User: Which surface of this winged helix-turn-helix domain-containing protein from Bacteroidales does the antibody Fv cover?

Target: MDNNQISINADIVLQLMNNTPSGLTYNELKERCHLSDKDLSMAIGWLVRENKIMYLSDLDNDRLYLNVYFYF

Starting Fv: VH: EVQLVQSGAEVKKPGESLRISCKGSGYTFTNYFITWVRQMPGKGLEWMGRIDPSDSDTNYSPSFQGHVTISADKSISTAYLQWSSLKASDTAMYYCARGIGNINIWLVYWGQGTLVTVSS VL: DIQMTQSPSSLSASVGDRVTITCRASQSINGYLNWYQQKPGKAPKLLIYAAETLASGVPSRFSGSGSGTDFTLTISSLQPEDFATYYCQQDQPNTPWTFGQGTKVEIK

Folding the sequences together gives this model.
Amino acid sequence: MDNNQISINADIVLQLMNNTPSGLTYNELKERCHLSDKDLSMAIGWLVRENKIMYLSDLDNDRLYLNVYFYF
Amino acid sequence: EVQLVQSGAEVKKPGESLRISCKGSGYTFTNYFITWVRQMPGKGLEWMGRIDPSDSDTNYSPSFQGHVTISADKSISTAYLQWSSLKASDTAMYYCARGIGNINIWLVYWGQGTLVTVSS
Amino acid sequence: DIQMTQSPSSLSASVGDRVTITCRASQSINGYLNWYQQKPGKAPKLLIYAAETLASGVPSRFSGSGSGTDFTLTISSLQPEDFATYYCQQDQPNTPWTFGQGTKVEIK
Repeated sequence: MDNNQISINADIVLQLMNNTPSGLTYNELKERCHLSDKDLSMAIGWLVRENKIMYLSDLDNDRLYLNVYFYF
Repeated sequence: EVQLVQSGAEVKKPGESLRISCKGSGYTFTNYFITWVRQMPGKGLEWMGRIDPSDSDTNYSPSFQGHVTISADKSISTAYLQWSSLKASDTAMYYCARGIGNINIWLVYWGQGTLVTVSS
Repeated sequence: DIQMTQSPSSLSASVGDRVTITCRASQSINGYLNWYQQKPGKAPKLLIYAAETLASGVPSRFSGSGSGTDFTLTISSLQPEDFATYYCQQDQPNTPWTFGQGTKVEIK
């Protein structure tokens, strides 16, 4: 795994998140993206660090949500 | 209980300055954005902008960029909407609101509104 | 900018009626569509977010559906407290967020 592949995997996850405003669980992401647990976890970590996706403590803690503010 | 309490109605003349306020209580003020929404008389709703009270980071709708200033004083859990020179077209109801979180426009808590009337 | 057009602009209905309000986006907004209710002299109240998810405390007679450009708010059996103005609102990333012009639901 190199930095380029982590970025590509993050873009795949972001595209799925971008289409699902109600959020996706880890298992739902895994079913849709065909990434290993390791690769998916690294992609999620990349996106969380970039503030592009996150968990909401006031909602379902098992779901990741797209941050619509990162485009501003 | 989460509450947003806004300052009272204002009657102003064109060219005057104004700052209206929104005080949050019942939650950690710095953890959530405060959003401002305008409603002109007899019209619908308009998203104006938002502030992150923890660091004063702001975003504005393009329609409002440069026309208003959004600020906050986190020491008193208060956000502000400010005009340096009011116009008659600024006559409207102004709401502050807070979302479920800081990632979308799911505005679940609203202030009571502040009516601003600008006339000569 | 994405224009949100509601239909109808107003309607008259009786208690117990099924009411349907539509909202059309000028371009695809996927499911980034919220519905608000506003009664005269009151702040708006969030009803539906992410096209179809009921906000906490909202009665189950309210439902949302749609994706892409065409969305619907349905009130399955209109109650006296439901006479209000309803706004759709899009929060899609990469564009300014906009509200529909509103649909006023009045007593027949």

Advisor: It covers a largely hydrophobic stretch from Y65 to F72, along with patches around P21 and D58. The structures and the direction of every binding change are computed, with no measurement to confirm them. Binder residues carry VH or VL, and unlabelled residues are the target's. Numbering is sequential along each chain.

User: The first step is VH F33W/I100M with VL N94G. VH F33 rests on Y69, VH I100 on D58 and L59, and VL N94 on Y71. Better, worse or a tie?

Advisor: Worse, by prediction. No reliable pose emerges, so contacts cannot explain the loss.

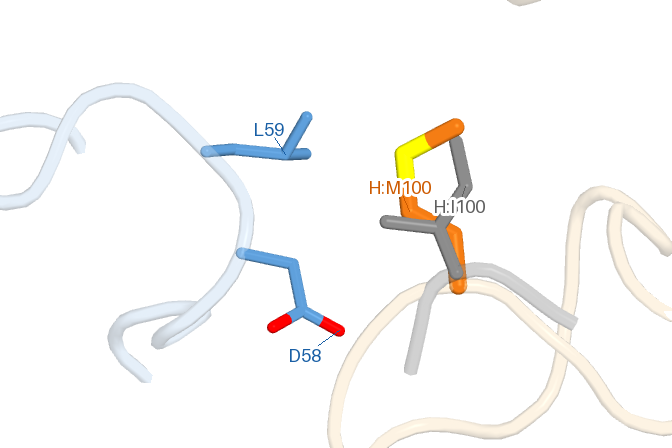
VH I100M is shown by D58 and L59, with the old side chain gray, the new one orange and target residues blue. The close-ups each come from a single predicted structure, whose polar contacts are dashed; only those that persist from model to model count as bonds in the text.

User: Back on the starting design, take VH Y32M/N104M with VL G31I. VH Y32 hydrogen-bonds to D58, VH N104 grazes V68 and Y69, and VL G31 grazes P21. How well does this bind?

Advisor: Probably far less well, and its predicted placement is uncertain. Methionine lacks the hydroxyl that tyrosine offers D58, which may contribute.

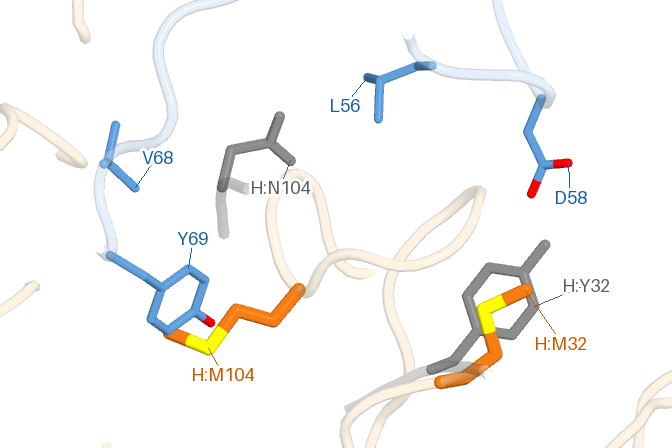
VH N104M/Y32M is laid onto the earlier pose, near L56, D58, V68 and Y69.

User: What is the outcome of VH I105L/V108R with VL D91M? VH I105 brushes Y69, VL D91 brushes V68, and VH V108 has no steady contact.

Advisor: A predicted reduction in binding. Without a trustworthy pose the cause stays open, and the starting design remains the running best.

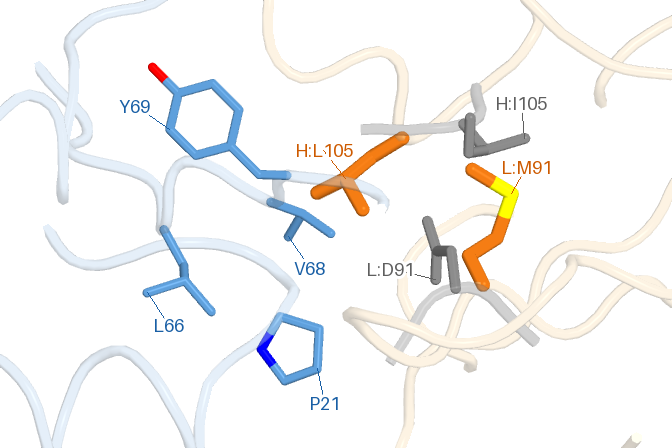
VH I105L and VL D91M appear with P21, L66, V68 and Y69.

User: What is the verdict on VH F33W/I105R with VL Y32W? VH F33 lies against Y69, which VH I105 only brushes. VL Y32 hydrogen-bonds to the N18 backbone and contacts N18, P21, L66 and V68.

Advisor: Favourable: predicted binding improves, making this the running best. VH W33 lies against V68 and F70, while VH R105 touches V68 and hydrogen-bonds to the L66 backbone. VL W32 keeps the old contacts except V68. Elsewhere, VH N59 and VL P93 gain hydrogen bonds to the backbones of F72 and Y69. Broader rings and a long hydrogen-bond donor plausibly suit hydrophobic side chains beside exposed backbone, though the credit is shared.

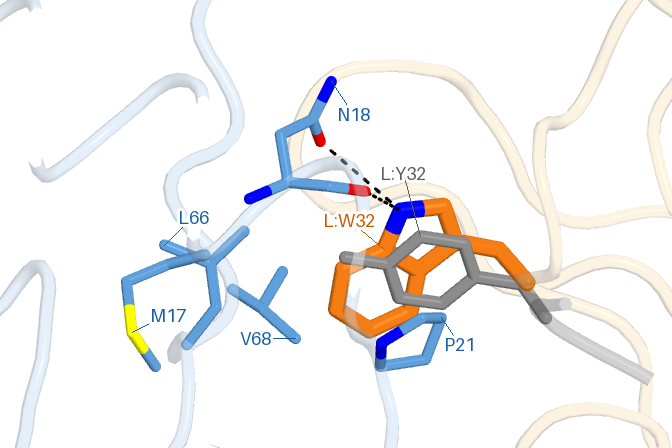
VL Y32W is shown among M17, N18, P21, L66 and V68.

User: Is VH W33F/R105D with VL W32Y/N94Y an improvement on the running best? The first three positions hold the contacts just described, and VL N94 now touches Y69.

Advisor: No, a predicted setback. VH F33 returns to Y69, VL Y32 keeps the N18 backbone bond, and VL Y94 meets Y71. VH D105 hydrogen-bonds to Y69 instead of the L66 backbone. VH R98 regains a salt bridge to D58, but VH W47 loses F70 and F72, and VH N59 loses F70. Poorer coverage of that aromatic tail may outweigh the gains.

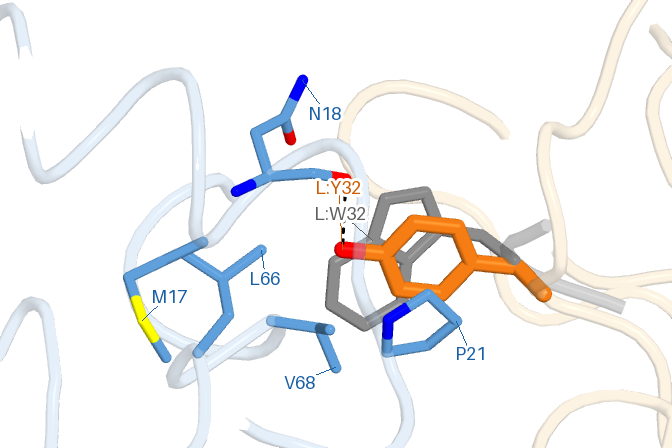
VL W32Y is shown among M17, N18, P21, L66 and V68.

User: Consider VH I100M/I103L with VL A55Q/N94G. VH I100 touches L59, VH I103 touches L56 and N67, VL N94 touches Y69, and VL A55 has no steady contact. Does it bind more or less avidly?

Advisor: More avidly, the prediction suggests, and it becomes the running best. VH M100 reaches L56, VH L103 nestles against M54 and Y65, and VL Q55 makes no lasting contact. VL G94 forms backbone-to-backbone hydrogen bonds with Y69 and Y71, while VL P93 gives up its bond to Y69. Glycine's flexibility may help the backbones pair. However, VH I100M and VL N94G also featured in the first step's loss, so context appears to matter.

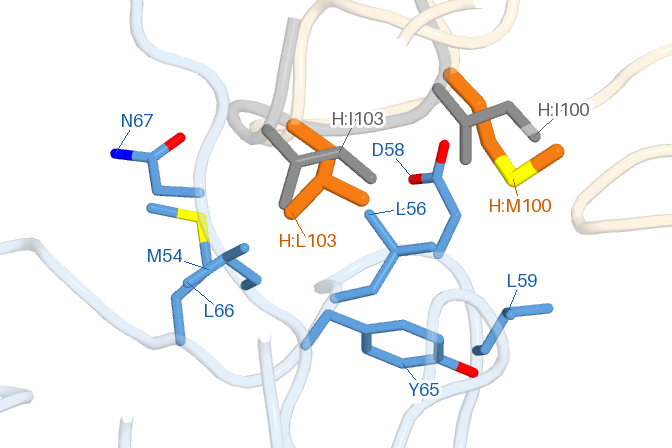
VH I103L/I100M is drawn with M54, L56, D58, L59, Y65, L66 and N67.

User: How would you tag VH N59D/L103F/R105K with VL N30I? VH N59 contacts F70 and F72 and bonds to the F72 backbone. VH L103 contacts M54 and Y65. VH R105 touches V68 and bonds to the L66 and N67 backbones, and VL N30 hydrogen-bonds to N19.

Advisor: Far worse, as modelled, with no dependable pose. Lysine keeps the charge but lacks arginine's broad hydrogen-bonding head, and phenylalanine may crowd the leucine's site. Both explanations are tentative.

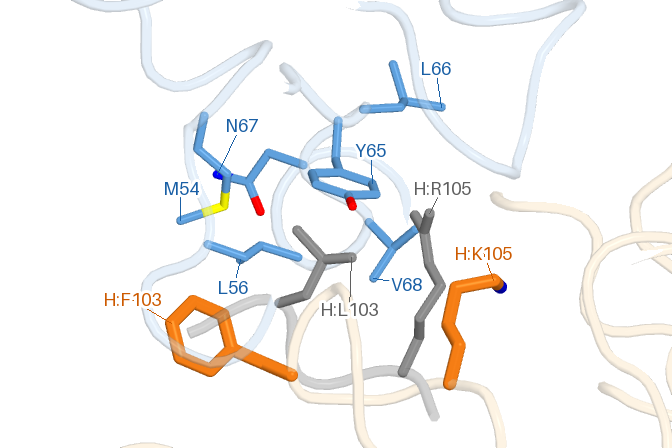
VH L103F/R105K is drawn with M54, L56, Y65, L66, N67 and V68.

User: How well does the running best bind after VH R105E with VL G31N/T53D? VH R105 has those backbone bonds, while VL G31 skims P21 and VL T53 skims S22.

Advisor: Probably much less well, and the model cannot place it with confidence. Glutamate cannot donate hydrogen bonds to backbone carbonyls, a possible cause.

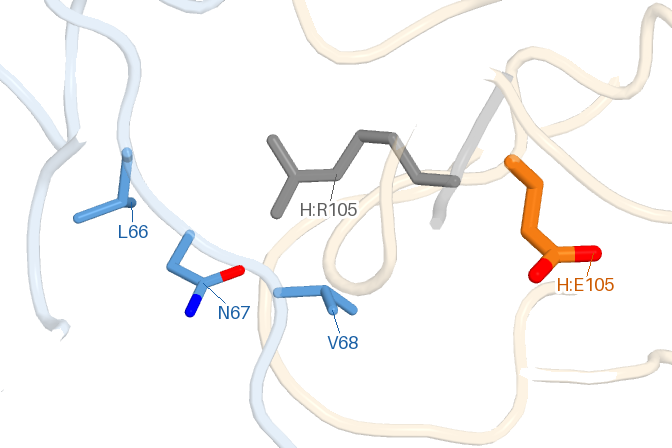
VH R105E is laid onto the earlier pose beside L66, N67 and V68.

User: What comes of VH L103V with VL N30L/G31T/G94N? VH L103 contacts M54 and Y65, VL N30 bonds to N19, VL G31 skims P21, and VL G94 pairs with Y69 and Y71.

Advisor: A large predicted reduction. VH V103 touches only L56, VL L30 meets N19 without a hydrogen bond, and VL T31 rests on P21. VL N94 touches both tyrosines but keeps only the Y69 backbone bond. VH R105 trades its N67 bond for one to P21. Shorter reach at VH 103 and lost polar pairing probably both cost something.

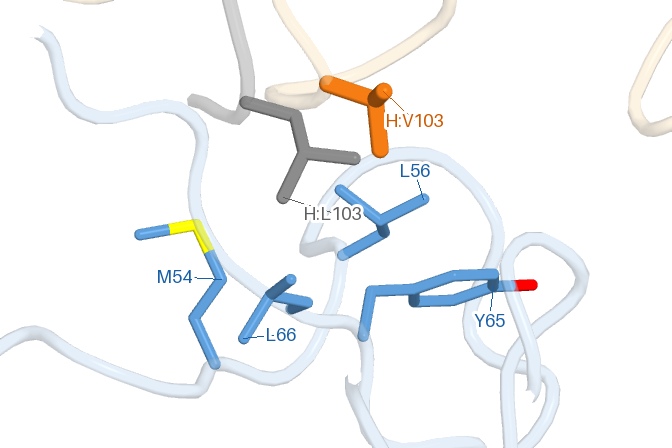
VH L103V is shown near M54, L56, Y65 and L66.

User: And the verdict on VH L103A with VL N30W/Y49W/T95N? VH L103 and VL N30 start as before. Framework residue VL Y49 grazes L59, and VL T95 grazes F70 and F72.

Advisor: Strongly unfavourable, with much weaker predicted binding and a shifted pose. VH A103 scarcely reaches L56 and V68, VL W30 leans on N19, VL W49 on S22, and VL N95 skims F72. New bonds form to D58 and Y71, but VH W33 loses V68, and VH W47 and VH N59 lose F70. Alanine may be too small to seat the loop.

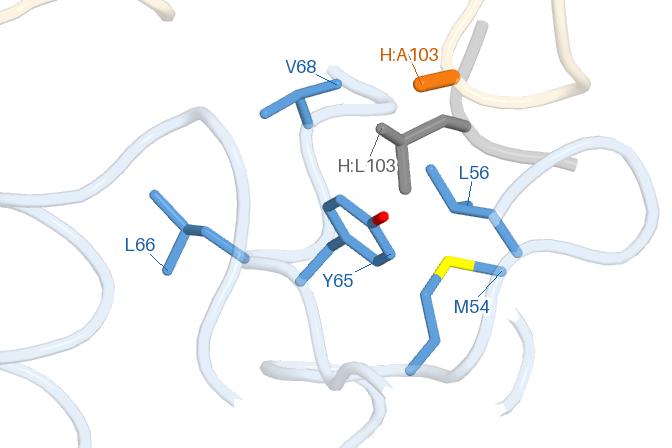
VH L103A is shown near M54, L56, Y65, L66 and V68.

User: Does VH M100I/L103I/R105N improve on the running best? VH M100 touches L56, VH L103 touches M54 and Y65, and VH R105 holds V68 and the L66 and N67 backbones.

Advisor: No, it is a predicted step backward. VH I100 returns to L59, and VH I103 contacts M54, L56 and N67 and pairs with the V68 backbone. VH N105 makes no steady contact, and VL G94 loses its Y71 bond. Since the isoleucines remain engaged, asparagine's short reach is a reasonable suspect.

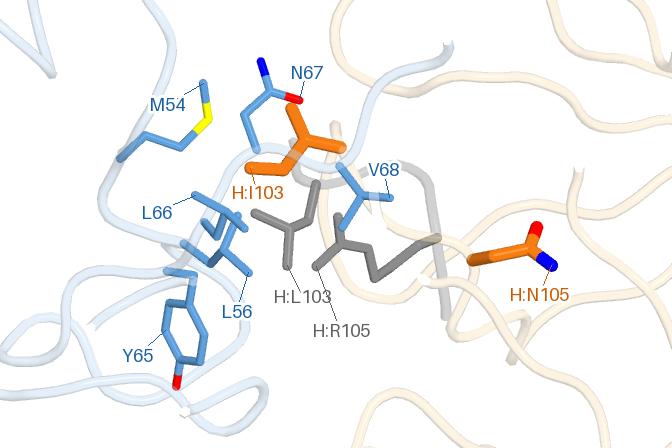
VH L103I/R105N is drawn with M54, L56, Y65, L66, N67 and V68.

User: Take VH N59H/N102G/L103F with VL G31T. VH N59 holds F70 and F72, VH L103 holds M54 and Y65, and VL G31 skims P21. VH N102 touches M54 and bonds to the Y55 and S57 backbones. More or less avid?

Advisor: Much less avid, by prediction, with no credible pose. Glycine removes a hydrogen-bonding side chain, and VH L103F again accompanies a large loss, though neither is isolated.

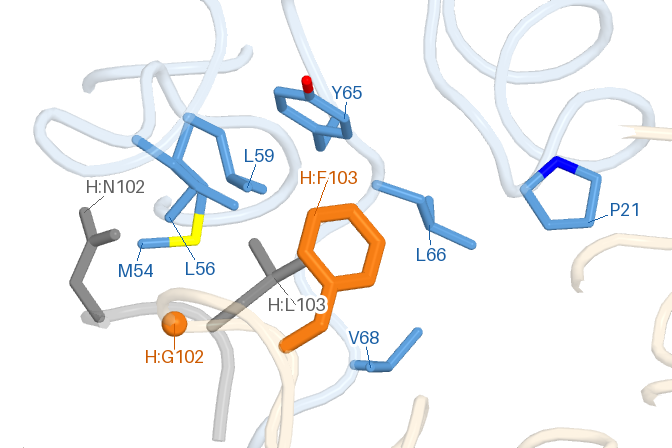
VH N102G/L103F is drawn with P21, M54, L56, L59, Y65, L66 and V68.

User: Better, worse or a tie for VL N30S/P93L/G94L/T95W? VL N30 bonds to N19, VL P93 rests on L66 and Y69, VL G94 pairs with Y69 and Y71, and VL T95 grazes F70 and F72.

Advisor: Far worse in the prediction, and the pose is unresolved. Replacing proline and glycine with bulkier residues could distort the CDR-L3 shape that allows backbone pairing.

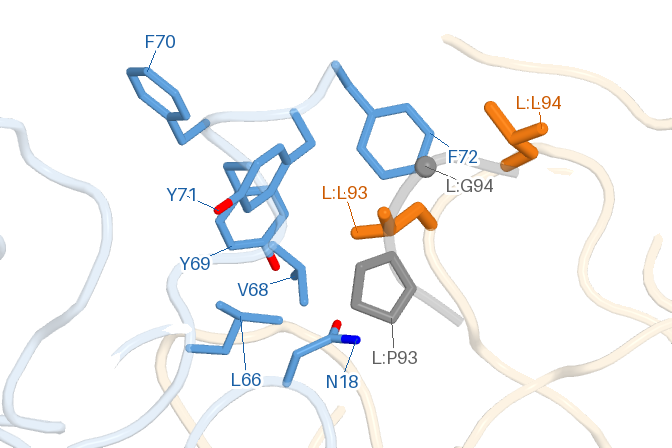
VL P93L/G94L is shown with N18, L66 and V68 through F72.

User: How well does it bind after VH N102S/V108Q with VL T53I? VH N102 touches M54 and bonds to the Y55 and S57 backbones, VH V108 has no steady contact, and VL T53 skims S22.

Advisor: Probably better than before, so this is the new running best. VH S102 hydrogen-bonds to D58 through both backbone and side chain, and VH Y32 bonds to D58 too. VL I53 sits against S22, while VH Q108 has no lasting contact. VH L103 exchanges M54 for L59, and VH N59 lets go of F72. Surrounding the carboxylate with donors may explain the gain, though the other substitutions could contribute.

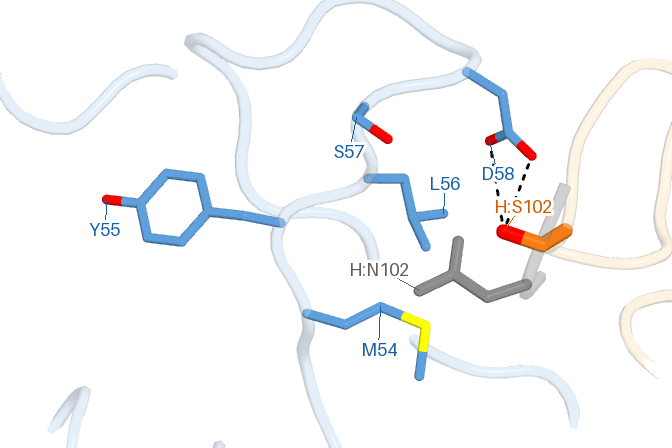
VH N102S is shown beside M54, Y55, L56, S57 and D58.

User: What is the outcome of VH L103R with VL N30S/P93D? VH L103 now contacts L56, L59 and Y65, VL N30 brushes N18 and N19, and VL P93 rests on L66 and Y69.

Advisor: A steep predicted reduction, without a reliable pose. Burying charges against two hydrophobic patches is likely to be costly.

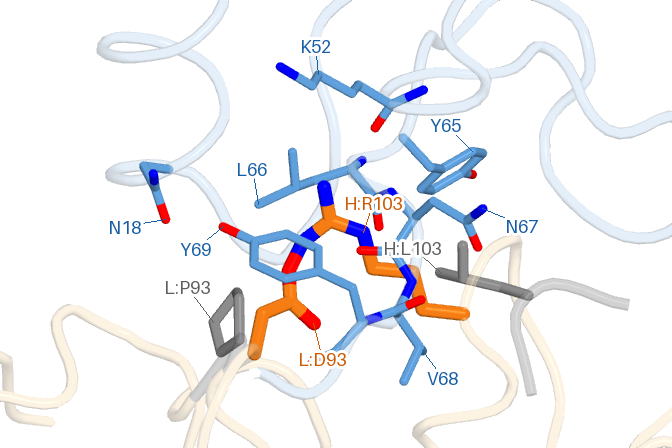
VH L103R and VL P93D are laid onto the earlier pose, near N18, K52 and Y65 through Y69.

User: What is the verdict on VH S102G with VL P93R/T95L? VH S102 bonds to D58, VL P93 rests on L66 and Y69, and VL T95 grazes F70 and F72.

Advisor: Unfavourable, with far weaker predicted binding and an uncertain pose. Losing the serine hydroxyl or the proline's rigidity could each be responsible.

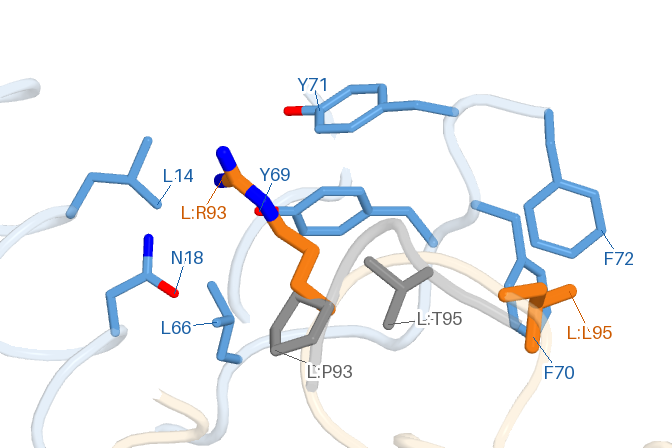
VL P93R/T95L is laid onto the earlier pose, near L14, N18, L66 and Y69 through F72.

User: Which design is best overall, and what does this target want?

Advisor: The best carries VH F33W/I100M/N102S/I103L/I105R/V108Q and VL Y32W/T53I/A55Q/N94G. It is predicted to bind far better than the start, with a confidently modelled interface.

Its sequence: VH: EVQLVQSGAEVKKPGESLRISCKGSGYTFTNYWITWVRQMPGKGLEWMGRIDPSDSDTNYSPSFQGHVTISADKSISTAYLQWSSLKASDTAMYYCARGMGSLNRWLQYWGQGTLVTVSS VL: DIQMTQSPSSLSASVGDRVTITCRASQSINGWLNWYQQKPGKAPKLLIYAAEILQSGVPSRFSGSGSGTDFTLTISSLQPEDFATYYCQQDQPGTPWTFGQGTKVEIK

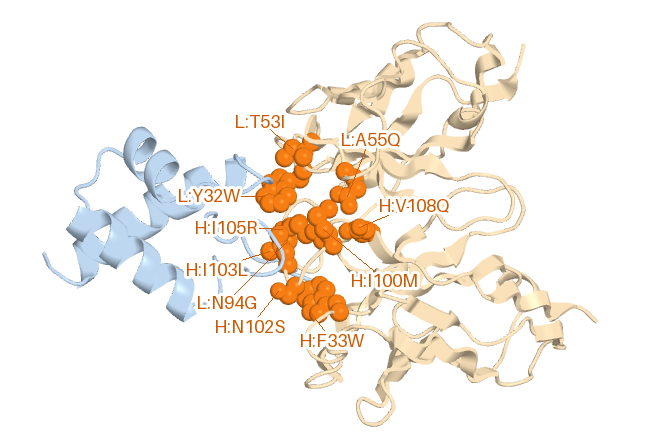
The whole final complex shows the target in pale blue, the binder in pale orange and the side chains that differ from the start as orange spheres.

The predictions favour aromatic cover for V68, F70 and F72, supplied by VH W33, VH W47 and VL W97, and for N18, P21 and L66, supplied by VL W32. They favour medium-sized, flexible hydrophobic side chains around L56, L59 and Y65, as in VH M100 and VH L103, and hydroxyl donors for D58, as in VH Y32 and VH S102. They also prefer the long VH R105 against V68, and VL P93 and VL G94 for a loop that pairs with the Y69 and Y71 backbones.

Because substitutions come in groups, the cautions are inferences. The predictions argue against small, aromatic or charged residues at VH 103, shorter or acidic ones at VH 105, glycine at VH 102, and replacing the proline and glycine at VL 93 and 94.